Nanobody variants against a Bacteroidota YceI-like protein

The target is a lipid/polyisoprenoid-binding YceI-like domain-containing protein from Bacteroidota, possibly just one domain of it. The site lies almost entirely on beta strands, where charged side chains mix with threonines and aliphatic residues.

Target sequence: MKKLLFSLLALAPISLFAQSNNWKLDNSHASVKFTVSHLAISEVEGKFKTFEGDFVATKPDFTDAQINFSVDVNSVDTDSEGRDKHLKGDDFFATDKYPKMTFKSTSFKKVNGKEYALEGNLTIRDVTKKVKFKVTGGSSIKDPWGNNRAGFKATTTIDRTQFNVSGGRPAVGADVEIVLNLEFVQAKA

Starting nanobody (VHH): EVQLVESGGRLVRTGGSLRLSCAASGFVFDVYSMGWFRQAPGKEREVVAAIGPVGNRTWHADFVKGRFTISRDNAKNTVYLQMNSLKPEDTAVYYCAAKVDLSRRWEYDYWGQGTQVTVSS

Predicted starting complex, target first:
């Protein structure tokens, strides 16, 4: 009766450092903005003041990026306290039940010399949908503090009613333009 | 490379119907507004219809009112023009176009090569 003792060589992942592949959002140089029509004659603009984001990427062109982004919906600001309160209600974001919007990327690809396609799962309220963003930028630089820094602009338009953010129809339009201006700083190992 | 490729143009009789298609590639189609334009011989190019990125917002020129319908299928990267009750005046080359900046409503960034529609009496 032979006992095969396999010493499982615990290849604990050797903490041999490579450089950090983690990039953290610089919230002081970031914005998350939206625009929606009102009565078909004007637009309402708003922003979210509180959000966080990061990505992991190993390539210099970021095409292997895995991106996570989260927005605190209670931070909505349309320059109207009454509207902001209404947006937090059950016929819009229902922030008591769903305090965050989230995005988790599935693909980041160069589609031409100027733009990338960012695909991912956007969750608003209890609804998750695949969404595409147009992304420009992505050049990295060494900033004055010695950090690697990359800037991006991401734009999309969604139909908010597909996420059950249905209030104010038809006076408030269904299409919402979303614009993110972002800077990320490479984390140190 | 950006491409917009129109198809479906042909000869049809007055009162007939056509569906034009425009296949798009090389850009993030879902975030662009799309338009159909036409140019008859000896005339300036004119806008026929426009559609927003989601497809919920459309506009049609008065001269095609009730006859033409723009639509899009973002899963197929395609925009369509359904053309009903065709008239000889609708004879033109039809062009597909894309724009990224909604604030520049008359400036389109990318154009197709066009498809000929001819409406016979």
């Amino acid at each position: 009766m032979k006992k095969l003792l396999f010493s499982l060589l615990a290849l604990a992942p050797i903490s041999l450092f490579a450089q950090s592949n983690n990039w953290k959002l610089d919230n002081s140089h970031a914005s998350v903005k939206f625009t929606v029509s009102h009565l078909a004659i004007s637009e309402v603009e708003g922003k979210f003041k509180t959000f966080e984001g990061d990505f992991v990427a190993t390539k210099p062109d970021f095409t292997d990026a895995q991106i996570n982004f989260s927005v605190d919906v209670n931070s909505v600001d349309t320059d109207s306290e009454g509207r902001d309160k209404h947006l937090k209600g059950d016929d819009f974001f229902a922030t008591d039940k769903y305090p965050k919007m989230t995005f988790k990327s599935t693909s980041f690809k160069k589609v031409n010399g100027k733009e990338y396609a960012l695909e991912g799962n956007l969750t608003i309220r209890d609804v998750t949908k695949k969404v595409k963003f147009k992304v420009t930028g992505g050049s990295s630089i060494k900033d004055p503090w010695g950090n690697n820094r990359a800037g991006f602009k991401a734009t999309t338009t969604i139909d908010r009613t597909q996420f059950n953010v249905s209030g104010g129809r038809p006076a408030v339009g269904a299409d919402v333009e979303i614009v993110l201006n972002l800077e990320f700083v490479q984390a140190k190992a | 490379e950006v491409q917009l490729v129109e198809s479906g143009g042909r000869l049809v009789r007055t009162g007939g119907s056509l569906r034009l298609s425009c296949a798009a590639s090389g850009f993030v189609f879902d975030v662009y507004s799309m338009g159909w334009f036409r140019q008859a011989p000896g005339k300036e190019r004119e806008v026929v219809a426009a559609i927003g990125p989601v497809g919920n917002r459309t506009w049609h020129a008065d001269f095609v009112k009730g006859r033409f319908t723009i639509s899009r299928d973002n899963a197929k990267n395609t925009v369509y023009l359904q053309m009903n009750s065709l008239k000889p005046e609708d004879t033109a080359v039809y062009y597909c176009a894309a724009k990224v900046d909604l604030s520049r409503r008359w400036e389109y960034d990318y154009w197709g090569q066009g498809t000929q529609v001819t409406v016979s009496s």

Every structure and binding outcome here is a computed prediction, with no measurements behind it. Numbering runs sequentially along each chain rather than following an antibody scheme. Each trial edits the parent sequence, meaning the best design so far, and is compared with it.

1. V31L lengthens a CDR1 valine that rests against target K134 and T156. In the computational screen, it is predicted to weaken binding greatly, so the parent sequence stands. No reliable bound arrangement emerges. Leucine reaches farther than valine and may not fit so close to the strands.

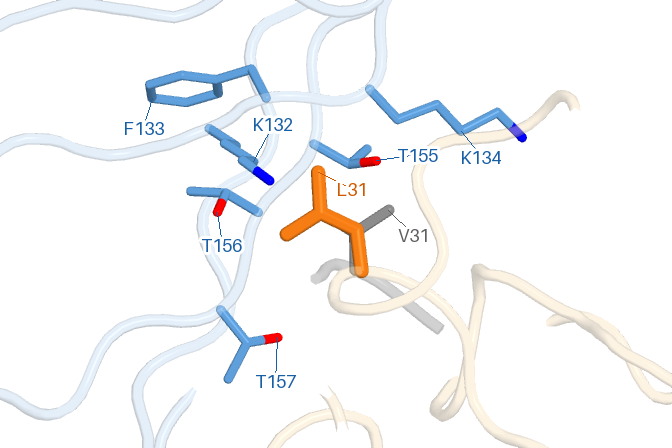
V31L near target K134 and T156, with the old side chain gray, the new one orange and target residues blue. Only one of the repeated predictions is pictured each time, with dashes for its possible hydrogen bonds; the description keeps to bonds found in a majority of the models.

2. V31I changes the same valine, beside target K134 and T156, while keeping its beta branch. With isoleucine in place, the modelled binder falls far short of the parent sequence, and valine stays. The complex is again uncertain. Since preserving the branch does not help, size is the likelier problem for both edits.

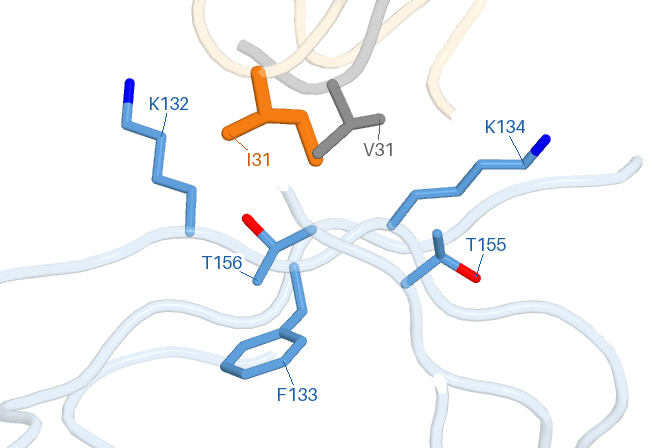
V31I beside target K134, T155 and T156.

3. R57K replaces a CDR2 arginine lying against target D175. Put simply, the binder is expected to stick about as tightly as before, and the edit is not kept. Lysine only grazes target S37 and D175, suggesting that arginine's closer contact adds little, or that either positive side chain will do.

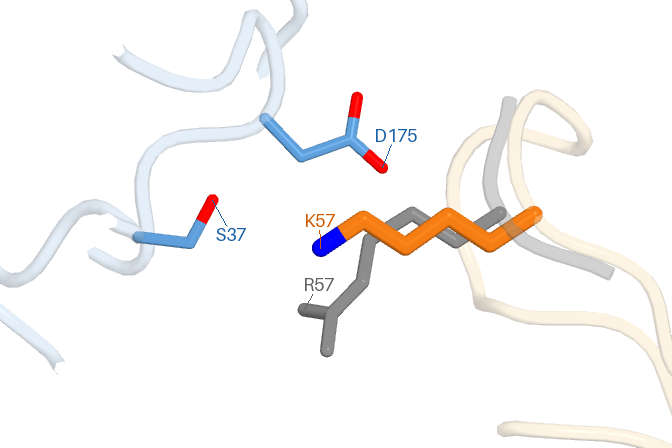
R57K with target S37 and D175.

4. V28W alters a CDR1 valine that touches target A117 and K134 and hydrogen-bonds through its backbone to target E115. The screen predicts much weaker binding, so the edit is dropped. The nanobody cannot be placed with confidence, probably because the indole ring is too bulky where the backbone comes this close to the target.

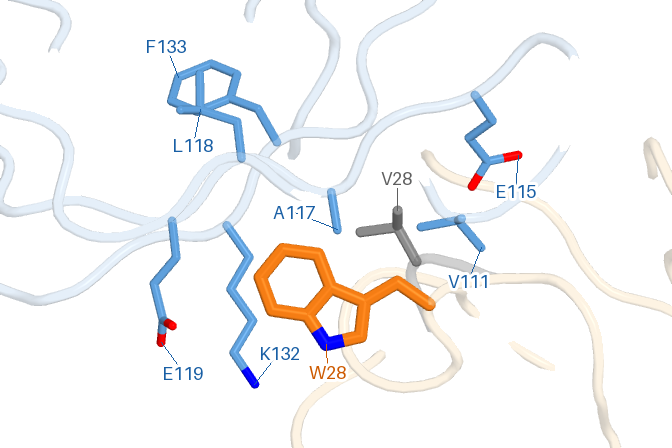
V28W among target V111, E115, A117 and K132.

5. V100D puts an acid in CDR3, where valine only brushes target K134. With aspartate there, the binder appears in the model to outbind the parent sequence, and V100D is carried forward. D100 forms a salt bridge with that lysine, the likely source of the gain. Elsewhere, binder L102 settles against target T155, while binder R57 loses its packing against target D175.

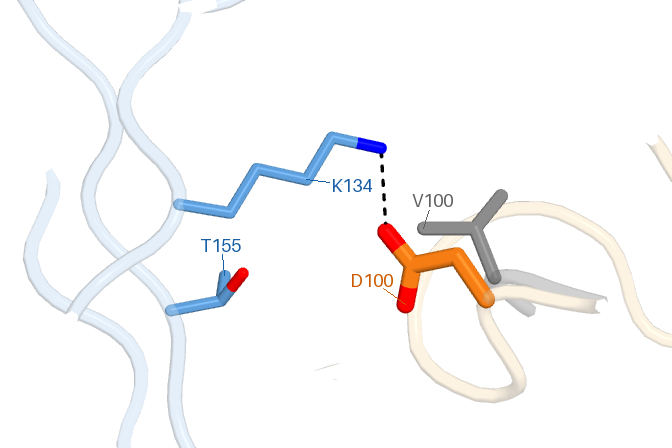
V100D with target K134 and T155.

6. P53N replaces a CDR2 proline seated on target T157. In short, the predicted grip loosens, and proline stays. Asparagine hardly reaches the threonine, and binder N56 loses its hydrogen bond to target D159. The rigid proline ring may both supply contact and hold the loop in shape for its neighbours.

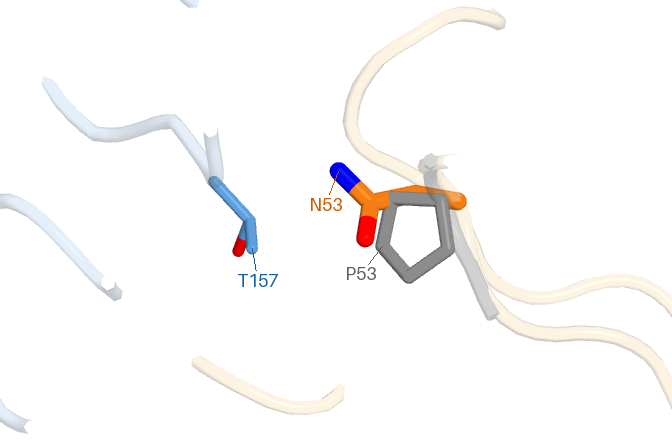
P53N next to target T157.

7. F27N changes a CDR1 phenylalanine that skims target V111, N112 and E115. Computed binding is far weaker, so the edit is discarded. No dependable complex results, and those light contacts do not explain so large a loss. The ring may instead support CDR1's own fold.

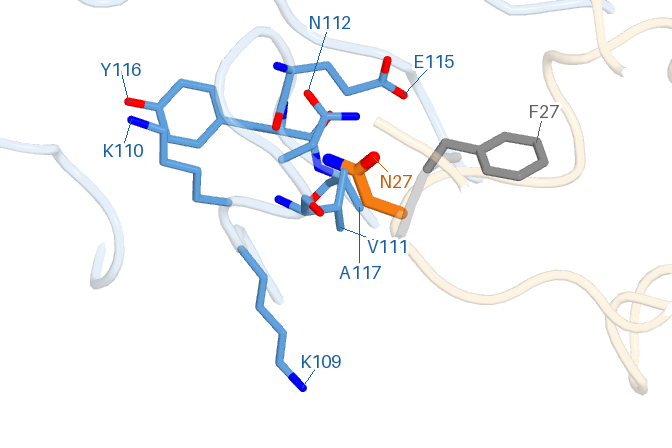
F27N near target V111, N112 and E115, with the variant laid onto the earlier design's pose.

8. V28I adds a carbon to the valine that sits against target E115, A117 and K134, its backbone hydrogen-bonded to E115. With this edit, the binder is predicted to underperform the parent sequence, which is retained. Isoleucine also reaches target V111 and Y116, but the backbone hydrogen bond disappears. The extra bulk plausibly displaces the backbone, costing more than the wider contact repays.

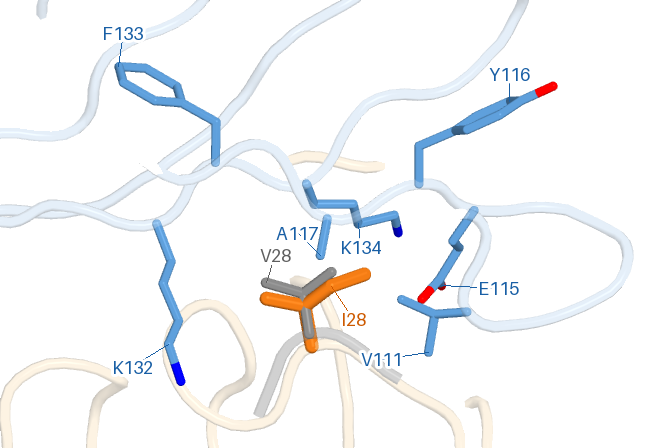
V28I among target V111, E115, Y116, A117 and K134.

9. L102N swaps out a CDR3 leucine lying across target T155 and E177. Simply put, the binder is expected to stick far less tightly, and leucine remains. No convincing docked structure is found. Asparagine is broadly similar in shape but polar, so this spot probably needs nonpolar packing.

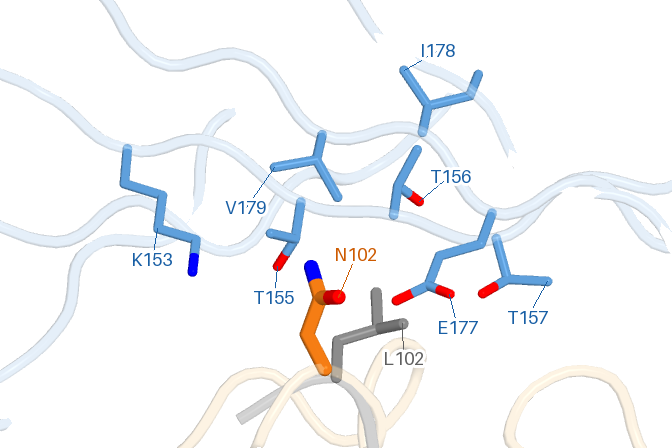
L102N near target T155, T157, E177 and V179.

10. S103A removes the hydroxyl from a CDR3 serine that has no lasting contact with the target. The screen predicts stronger binding, and S103A joins V100D in the parent sequence. Alanine has no lasting contact either, so contacts do not explain the gain. An effect on loop conformation is possible.

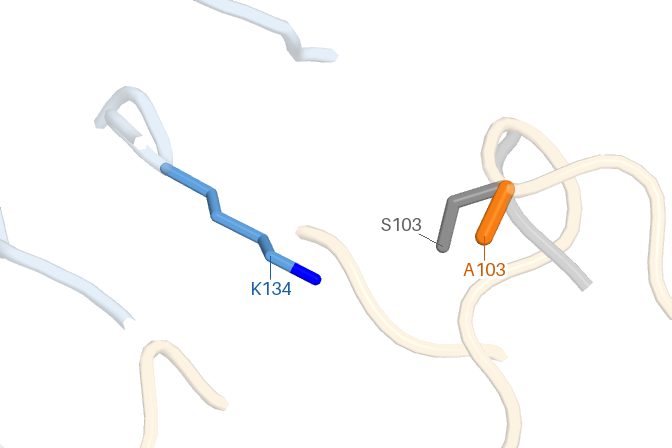
S103A shown with target K134.

11. Y110N replaces a CDR3 tyrosine that lightly touches target N112 and E115. With asparagine in place, the modelled binder trails the parent sequence, so tyrosine is kept. N110 makes no consistent target contact, although binder L102 picks up target T156. The tyrosine's faint contacts may matter, or its ring may brace the loops.

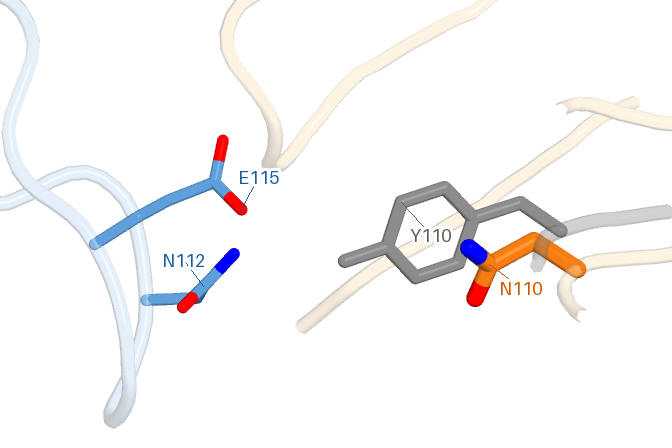
Y110N with target N112 and E115.

12. D101G strips the side chain from a CDR3 aspartate with no stable partner on the target. In plain terms, the binder is predicted to hold on more tightly, and D101G enters the parent sequence. Glycine just brushes target E177, but binder R104 gains salt bridges with target E43 and E177. Removing a negative charge near these acids, or letting the backbone bend differently, may bring the arginine into position.

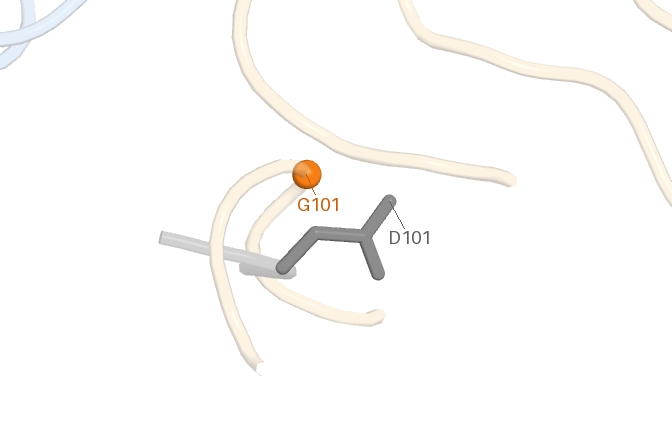
D101G, with no target residue close enough to be drawn.

13. V28H puts a polar ring in place of the valine that contacts target E115, A117 and K134. Binding is computed to weaken sharply, and the parent sequence is unchanged. The variant has no trustworthy placement on the target. Like tryptophan and isoleucine, histidine is larger than valine, which again suggests limited room.

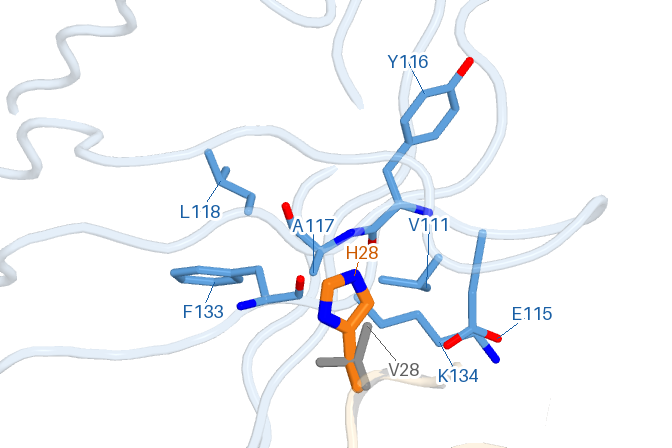
V28H near target E115, A117 and K134, with the variant laid onto the earlier design's pose.

14. N56G removes a CDR2 amide that hydrogen-bonds to target D159 and D175. With glycine there, predicted binding falls far below that of the parent sequence, so asparagine stays. Both bonds vanish, and binder V54 loses its hold on target T157, I158 and D175. Extra CDR1 packing against target K132, F133 and K134 does not compensate. The amide seems to anchor the tip of CDR2.

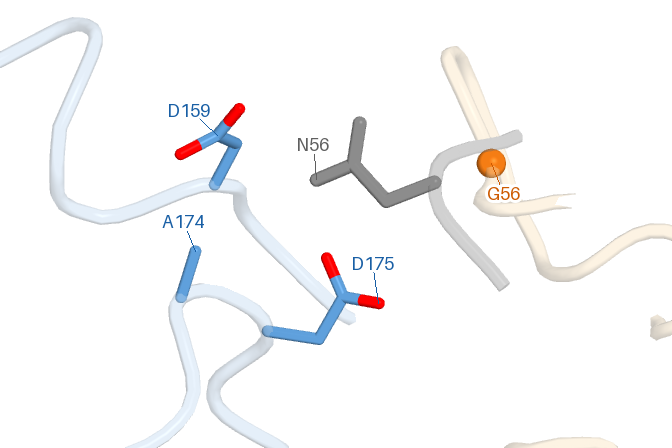
N56G beside target D159, A174 and D175.

15. V54W enlarges the CDR2 valine nestled against target T157, I158 and D175. Put simply, the expected hold is much looser, and the edit is set aside. Tryptophan contacts target V131, I158, D159 and Q162 and hydrogen-bonds to the backbone of target T157. However, binder N56 loses its bond to target D175, binder L102 shifts from target T155 to T157, and binder R57 approaches the similarly charged target R169. Accommodating the ring apparently pushes the interface out of register.

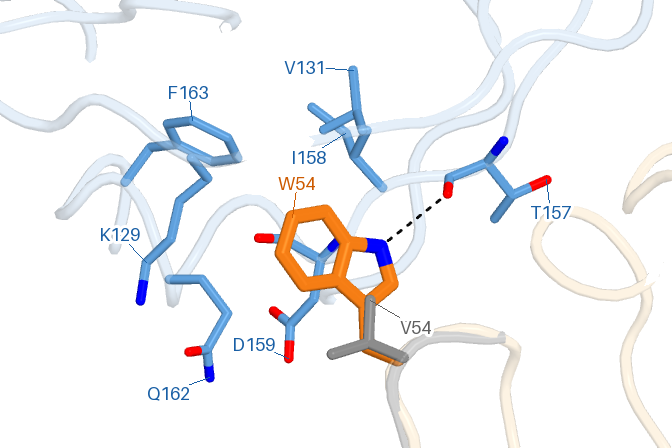
V54W near target V131, T157, I158, D159 and Q162, with the old binder laid onto the new pose.

16. D30E lengthens a CDR1 acid that lies against target K132 and forms a salt bridge with it. The screen predicts essentially unchanged binding, so aspartate remains. Glutamate keeps both interactions, and binder Y32 adds packing against target K134. The flexible lysine can presumably meet an acid of either length.

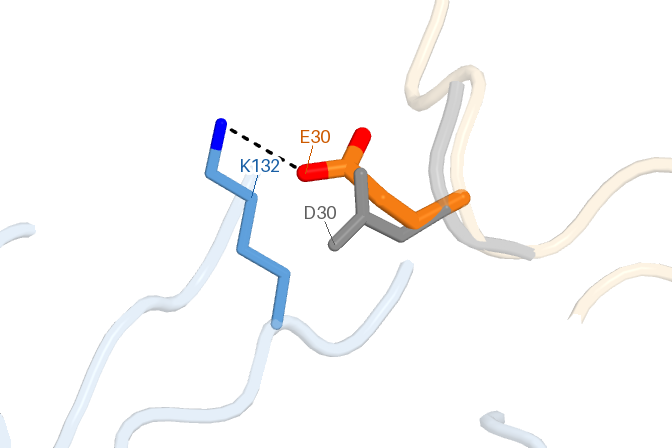
D30E facing target K132.

The best design overall is V100D+D101G+S103A. It is predicted to bind far better than the start, and its interface is modelled with confidence.

Final sequence: EVQLVESGGRLVRTGGSLRLSCAASGFVFDVYSMGWFRQAPGKEREVVAAIGPVGNRTWHADFVKGRFTISRDNAKNTVYLQMNSLKPEDTAVYYCAAKDGLARRWEYDYWGQGTQVTVSS

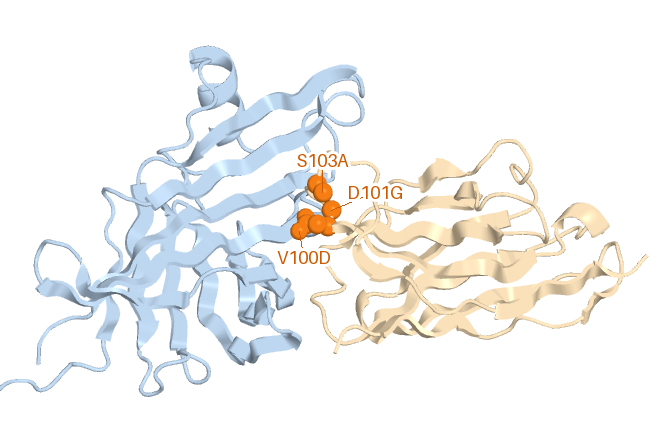
The whole final complex, with the target pale blue, the binder pale orange and side chains that differ from the start as orange spheres.

For this target, the predictions favor compact nonpolar side chains against the strands, surrounded by matched charges and hydrogen bonds. In CDR1, that means valine at binder positions 28 and 31, with the backbones of binder G26 and V28 bonded to target N112 and E115, respectively. Either acid at binder position 30 pairs with target K132, while binder Y32 hydrogen-bonds to target E115 and K134. In CDR2, they favor binder P53 and V54 over target T157, and the amide of binder N56 between target D159 and D175.

In CDR3, the preferred pattern is an acid at binder position 100 for target K134, leucine at 102 for target T155 and E177, and arginine at 104 for target E43 and E177, with glycine and alanine in between. The predictions argue against adding bulk at binder positions 28, 31 or 54, removing the amide at 56, or putting asparagine at 53 or 102. They also favor keeping the binder's aromatic F27 and Y110, even though neither makes much contact with the target.